Substitutions in a minibinder against adenosylcobinamide kinase

The target is adenosylcobinamide kinase from Alicyclobacillaceae.

Target sequence: MDGSNIILVIGGSRSGKSRFAEEYCQKLQMRTGLPVTYVATCPRFDKEMEARIDAHIKRRPAEWGCIEEPIHVADRIRQLNESAGILLLDCLSLLLNNWLWEAESNGREPLPDLTVEQLTVELMEACLSYPHPVIIVTSEVGAGLVPESKPARLYRDQLGLINQVAARLASAVYAVIAGIPVNLKEIQARL

Starting binder: SKLEYLISEMFDRGFLEYFLKANDIYMPLNDVDDPSQDDFKKIEEQAVKDYAKDHPEQYEKIKAEYEKLNS

A model of the two together, with the target as the first chain:
């Protein structure tokens, strides 16, 4: 597996990462003639969250498809018809939150790092088997300067693991900083 | 700190659900302007507020114990 169809977009809060990912999908659509399907991972917890999700969907081009799958994204991608075209998966950070919430809601202990890694590998394998480009958005939450609580550390550590797995398997990784994307794999160190 | 103590004591009493829900609200889908780097602190404060609303007796017991230890 070489990840030739997977583009990872990573950035911090309000970095412009989602905007860049959307622009990337538009450029791919123009070059290939393929449709774009948005894969929404934001859960519908209550009416306020539903309004946020609906507003997000409305901001995208009306011709883009949209599917909502907050938890079982790998399975959903495997079920997609090739006519879904380019996939925009936004985002892995919400997906991790959803995996952890599902486990907590079912009375389970917080997911072990190995399980989070395995779920991520399964997702990436589904993306690798998908016949068209997959653009994946994720958050960089970095090390804080102030000590974090136990739940914040769990989330930040596990998101870091997810991002490493995704970046390893992607063909390109764009870090978006202050609205400026940089292709990390073009400049990465070889140790 | 008081916030760290409260969260530590509440963690095994169902606090993670409140953290995850607050985390979902403040996650980067709300790109407007570049905010401060205190997003996790805001998440923690909101989660504690929401926990206290749903579990007022448990919250007050934990808070009182903190105050005893620091009196």
């Amino acid at each position: 597996m070489d990840g030739s169809n997977i583009i990872l977009v990573i950035g911090g809060s309000r970095s412009g990462k989602s905007r860049f990912a959307e622009e990337y999908c538009q450029k791919l659509q123009m070059r290939t003639g393929l449709p774009v399907t948005y894969v929404a991972t934001c859960p519908r917890f209550d009416k306020e969250m539903e309004a946020r999700i609906d507003a997000h969907i409305k901001r995208r081009p009306a011709e883009w498809g949209c599917i909502e799958e907050p938890i079982h994204v790998a399975d959903r991608i495997r079920q997609l018809n090739e006519s879904a075209g380019i996939l925009l998966l936004d985002c892995l950070s919400l997906l991790l939150n959803n995996w952890l919430w599902e486990a907590e809601s079912n009375g389970r202990e917080p997911l072990p790092d190995l399980t989070v890694e395995q779920l991520t590998v399964e997702l990436m394998e589904a993306c690798l088997s998908y016949p068209h480009p997959v653009i994946i958005v994720t958050s960089e939450v970095g090390a804080g300067l102030v000590p974090e609580s136990k739940p914040a550390r769990l989330y930040r550590d596990q998101l870091g693991l997810i991002n490493q797995v995704a970046a390893r398997l992607a063909s390109a990784v764009y870090a978006v900083i202050a609205g400026i994307p940089v292709n990390l794999k073009e400049i990465q160190a070889r140790l | 700190s008081k916030l760290e103590y409260l969260i530590s004591e509440m963690f095994d009493r169902g606090f993670l659900e409140y953290f995850l829900k607050a985390n979902d609200i403040y996650m980067p889908l709300n790109d407007v302007d570049d905010p401060s780097q205190d997003d996790f602190k805001k998440i923690e404060e909101q989660a504690v507020k929401d926990y206290a609303k749903d579990h007022p007796e448990q919250y007050e017991k934990i808070k009182a114990e903190y105050e005893k230890l620091n009196s």

None of these binders has been made or tested; all structures and outcomes are computed predictions.

The first trial makes S8N in the binder's first helix, where Ser8 has no lasting contact with the target. Once S8N is introduced, the predicted interaction strengthens, and this variant becomes the working design. Asn8 rests against target Lys150 and hydrogen-bonds to its backbone, probably spanning a gap that serine is too short to cross.

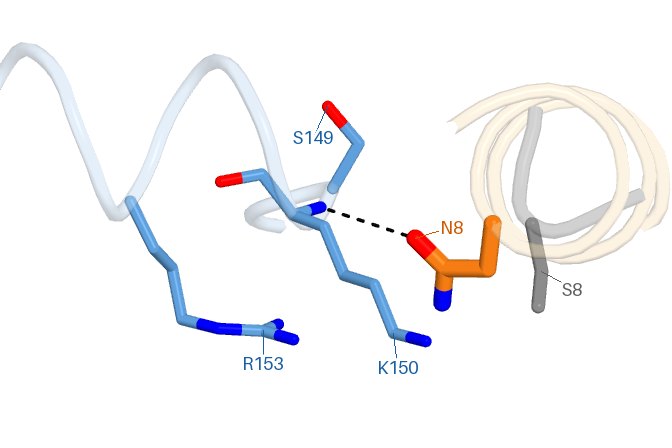
S8N beside target Ser149, Lys150 and Arg153, with the old side chain gray, the new one orange and target residues blue. Each close-up shows one of several predicted models, with close polar atoms joined by dashes; a bond that most other predictions lack is treated as absent in the text.

Trial 2 combines F11N and D33A. Binder Phe11, in the first helix, lies against target Lys150 and Pro151, while the loop residue Asp33 has no steady partner. The variant's affinity is estimated to be lower than that of the working design, so both substitutions are dropped. The binder cannot be placed reliably. Losing an aromatic ring against proline is a plausible cause, but the two effects are not separated.

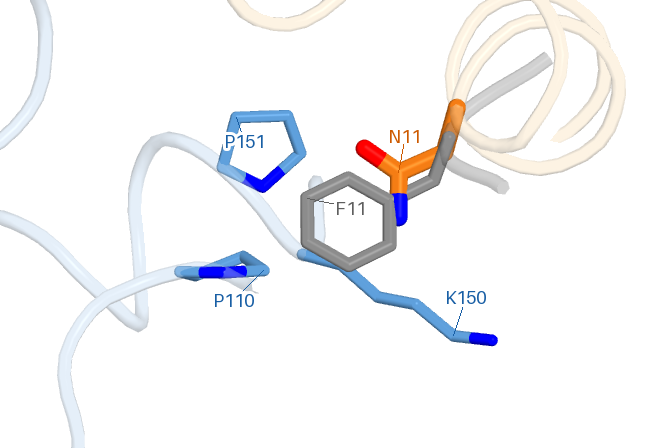
F11N with target Pro110, Lys150 and Pro151.

Trial 3 makes I7V in the first helix, where Ile7 touches target Ser149 and Pro151. With I7V, the modelled complex is about as tight as before, and Ile7 stays. Valine reaches the same residues, suggesting that isoleucine's extra carbon adds little.

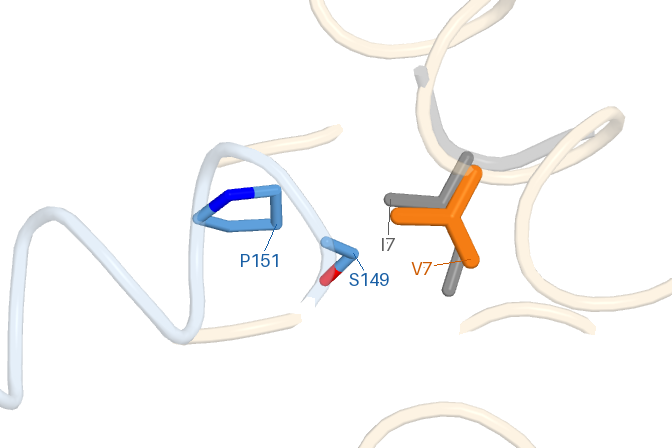
I7V with target Ser149 and Pro151.

Trial 4 makes N30A in the second helix, where Asn30 only grazes target Ser18, His56 and Arg59. Once N30A is introduced, the predicted interaction persists essentially unaltered, and Asn30 stays. Alanine just brushes His56, so this side chain seems to matter little.

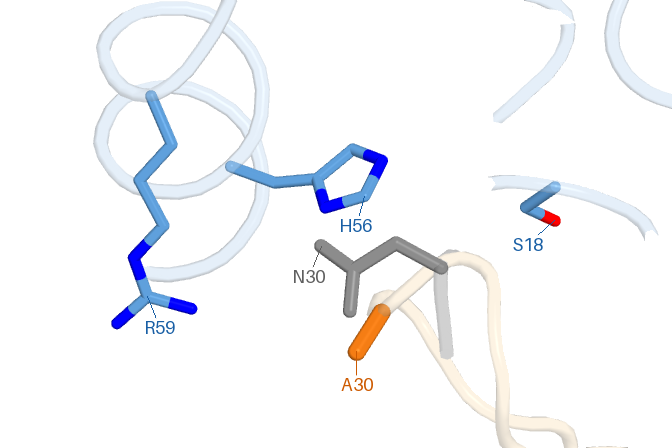
N30A with target Ser18, His56 and Arg59.

Trial 5, N8Q, lengthens the binder side chain that bonds to the backbone of target Lys150. This variant's affinity is estimated to be lower than the working design's, so Asn8 remains. No trustworthy arrangement of the complex emerges, leaving no contacts to explain the loss.

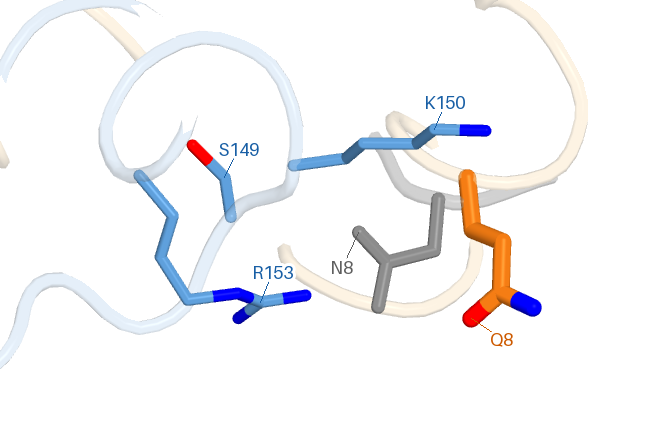
N8Q with target Ser149, Lys150 and Arg153.

Trial 6 pairs E4I in the first helix with P28V in the second. Glu4 skims target Pro147, Glu148 and Ser149, and Pro28 hardly reaches target Arg52. When both are introduced, the complex is predicted to be much tighter, and both join the working design. Ile4 settles against target Glu148 and Ser149, while Val28 nestles among target Cys42, Met49, Arg52 and Leu94. Binder Asp24 also gains a hydrogen bond to target Asn97. Burying more nonpolar surface probably helps, as may removing a proline from a helix, but neither substitution can be credited alone.

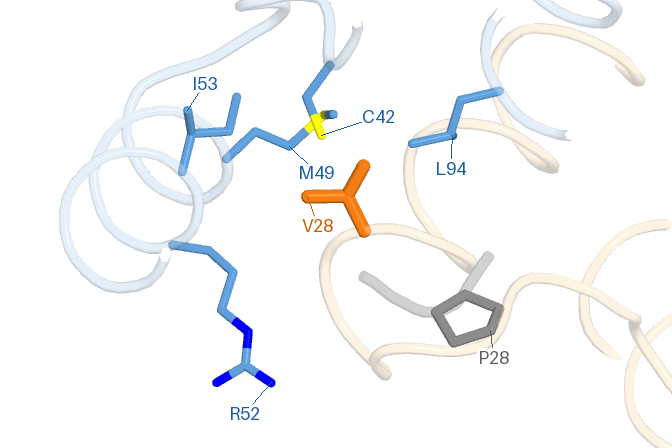
P28V with target Cys42, Met49, Arg52 and Leu94, the old binder superimposed on the new pose.

Trial 7 makes L16V and D24H in the second helix. Leu16 touches target Glu104, Pro110, Pro151 and Leu154; Asp24 meets target Pro43 and Phe45 and bonds to Asn97. Once the pair is introduced, the predicted interaction weakens, and neither is kept. Val16 reaches only Glu104, and His24 gains target Leu94 but loses the Asn97 bond. Either the shorter nonpolar side chain or the missing bond could be responsible.

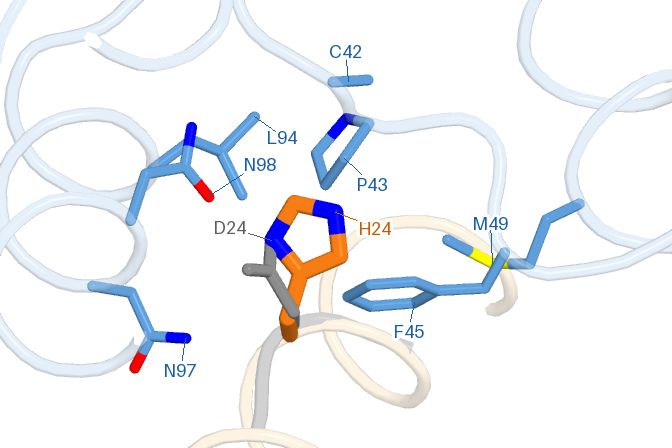
D24H with target Pro43, Phe45, Leu94 and Asn97.

Trial 8 combines L29D and D33E. Leu29, in the second helix, lies against target Glu48 and Met49. In the working design, binder Asp33 now forms a salt bridge with target Lys17 and hydrogen-bonds to target Ser93 and Ser139. The variant's affinity is estimated to be far lower, and it is set aside. Glu33 keeps the salt bridge and backbone bonds but loses the side-chain bond to Ser139. Asp29 leaves Glu48 and Met49 to pair with target Arg52, and binder Asp24 loses its bond to Asn97. The new salt bridge apparently cannot repay these losses.

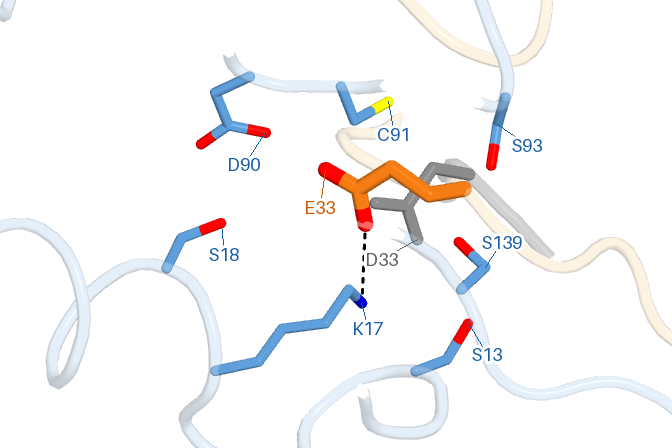
D33E with target Lys17, Asp90, Cys91, Ser93 and Ser139.

Trial 9 makes I7F and E17Q. Binder Ile7 now touches only target Pro151, and Glu17, in the second helix, touches target Glu104. When both are introduced, the modelled complex is much weaker, and neither is retained. Gln17 still meets Glu104, whereas Phe7 finds no stable contact. The ring may be too bulky for this site, although this trial alone cannot assign the blame.

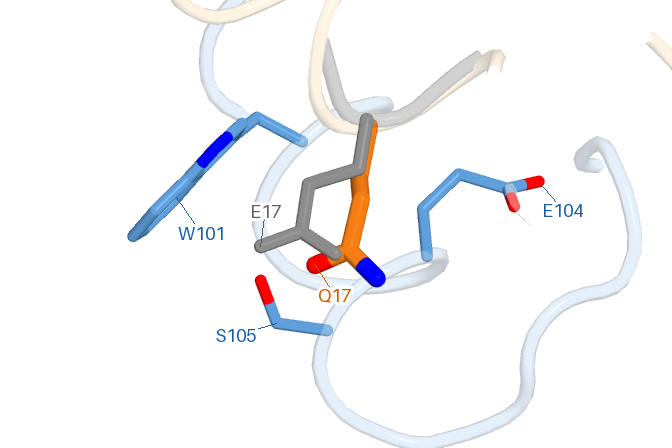
E17Q with target Trp101, Glu104 and Ser105.

Trial 10 makes N23L and I25K in the second helix. Asn23 hydrogen-bonds to target Asn97, and Ile25 rests on target Phe45 and Met49. Once the pair is introduced, the predicted interaction stays about the same, so the working design is unchanged. Lys25 forms a salt bridge with target Asp46, while Leu23 touches target Asn97 and Tyr155 without the hydrogen bond. A gain and a loss may be cancelling.

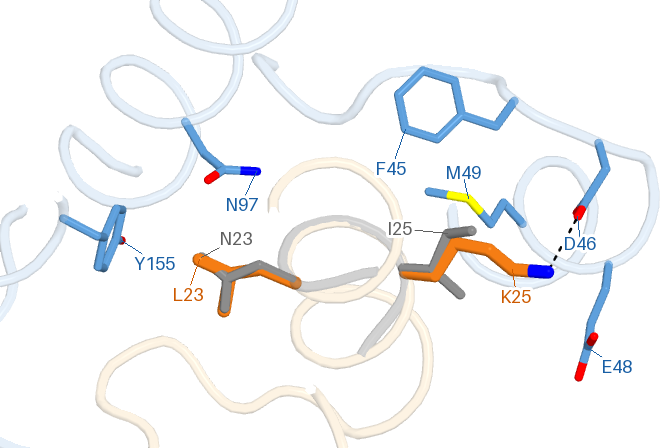
I25K and N23L with target Phe45, Asp46, Met49, Asn97 and Tyr155.

Trial 11 makes Q37R in the third helix, where Gln37 hydrogen-bonds to the backbone of target Leu145 and Val146. The Q37R variant's affinity is estimated to be far below the working design's, so Gln37 stays. The binder's placement becomes uncertain; perhaps the longer, charged arginine cannot fit against this loop as a neutral amide does.

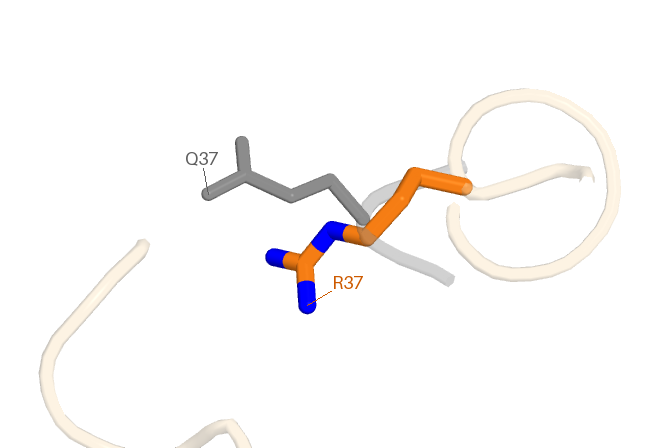
Q37R, the old binder superimposed on the new pose, with no target residue near enough to draw.

Trial 12 combines I7V and I25K, changing the binder isoleucines that touch target Pro151 at one site and Phe45 and Met49 at the other. When both are introduced, the predicted complex is tighter, and both are carried forward. Val7 holds Pro151, while Lys25 keeps Met49 and pairs with target Asp46. Lysine plausibly suits this spot by offering both a nonpolar stem and a positive tip. Although I7V alone changed little earlier, that was in a different design, so the gain belongs to the pair.

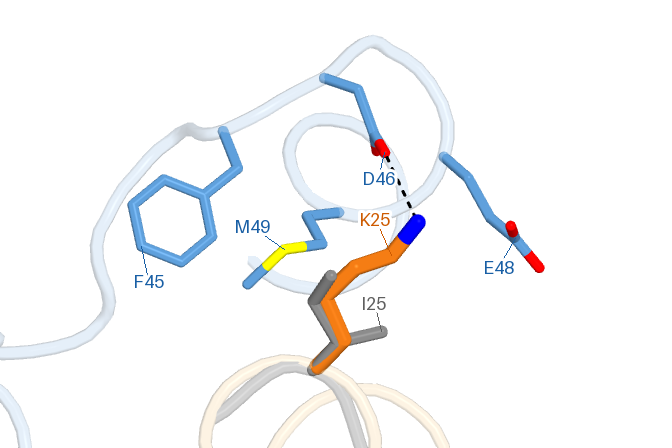
I25K with target Phe45, Asp46, Glu48 and Met49.

Trial 13 makes F19M in the second helix, where Phe19 covers target Pro151 and Ala152. Once F19M is introduced, the predicted interaction weakens, and Phe19 stays. Methionine touches the same residues, but binder Leu16 loses target Leu154 and binder Phe40 loses target Tyr155. The rigid ring may help hold the surrounding side chains in place.

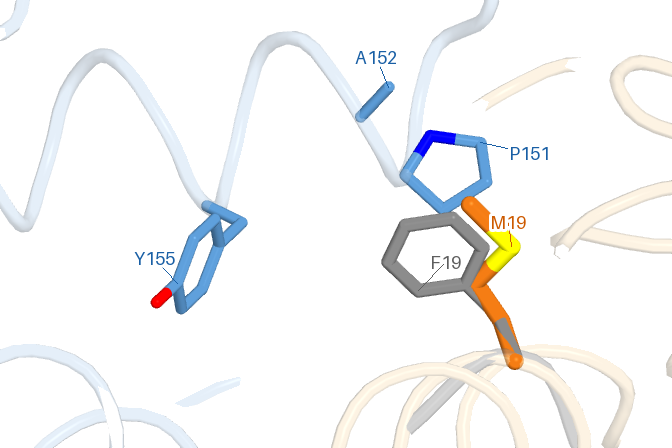
F19M with target Pro151, Ala152 and Tyr155.

Trial 14, V7F, replaces the binder valine lying against target Pro151. The variant's affinity is estimated to be far lower than that of the working design, which keeps Val7. Phe7 touches target Ser149 and leaves Pro151. This supports the inference from trial 9 that the site has little room for a ring.

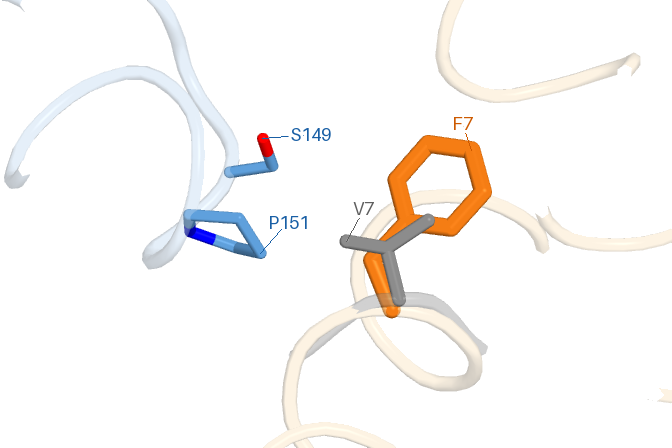
V7F with target Ser149 and Pro151.

Trial 15 combines N8Q and V28D. Binder Asn8 bonds to the backbone of target Lys150, and Val28 sits among target Cys42, Met49, Arg52 and Leu94. When both are introduced, the modelled complex is much weaker, and neither is kept. Gln8 retains its bond here, while Asp28 gains a backbone hydrogen bond to Arg52 but loses Leu94. Placing a charge in a largely nonpolar pocket is probably costly, though N8Q was unfavorable alone and may contribute.

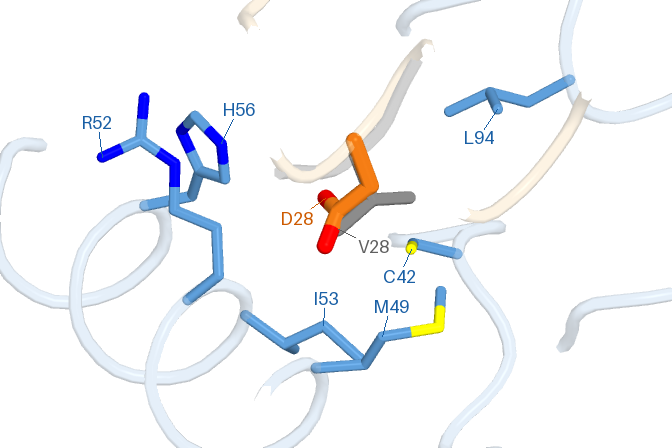
V28D with target Cys42, Met49, Arg52 and Leu94.

The best design overall comes from trial 12. It carries E4I, I7V, S8N, I25K and P28V, and is predicted to bind far better than the starting binder.

Final sequence: SKLIYLVNEMFDRGFLEYFLKANDKYMVLNDVDDPSQDDFKKIEEQAVKDYAKDHPEQYEKIKAEYEKLNS

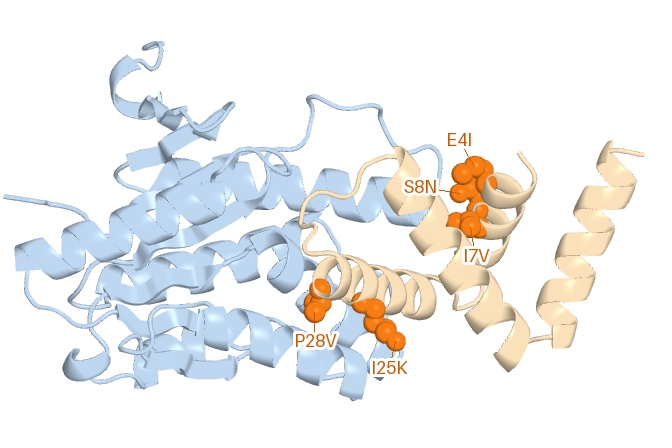
The final complex, with the target pale blue, the binder pale orange and side chains that differ from the start as orange spheres.

The predictions favor a binder that surrounds target Pro151 with nonpolar side chains: valine or isoleucine at position 7, together with Phe11, Leu16 and Phe19. They also favor binder Val28 and Leu29 around target Met49, and Ile4 against target Glu148 and Ser149. The preferred polar residues on the binder are Asn8 at the Lys150 backbone, Asn23 and Asp24 at Asn97, Lys25 opposite Asp46, Asp33 opposite Lys17, and Gln37 beside Leu145. Position 30 tolerates alanine.

Single substitutions argue against phenylalanine at 7, glutamine at 8, methionine at 19 and arginine at 37. The preferences at the other interface positions rest on paired substitutions and are less certain, but they suggest avoiding smaller side chains at 11 and 16, histidine at 24, and aspartate at 28 or 29, even where it offers a new polar contact.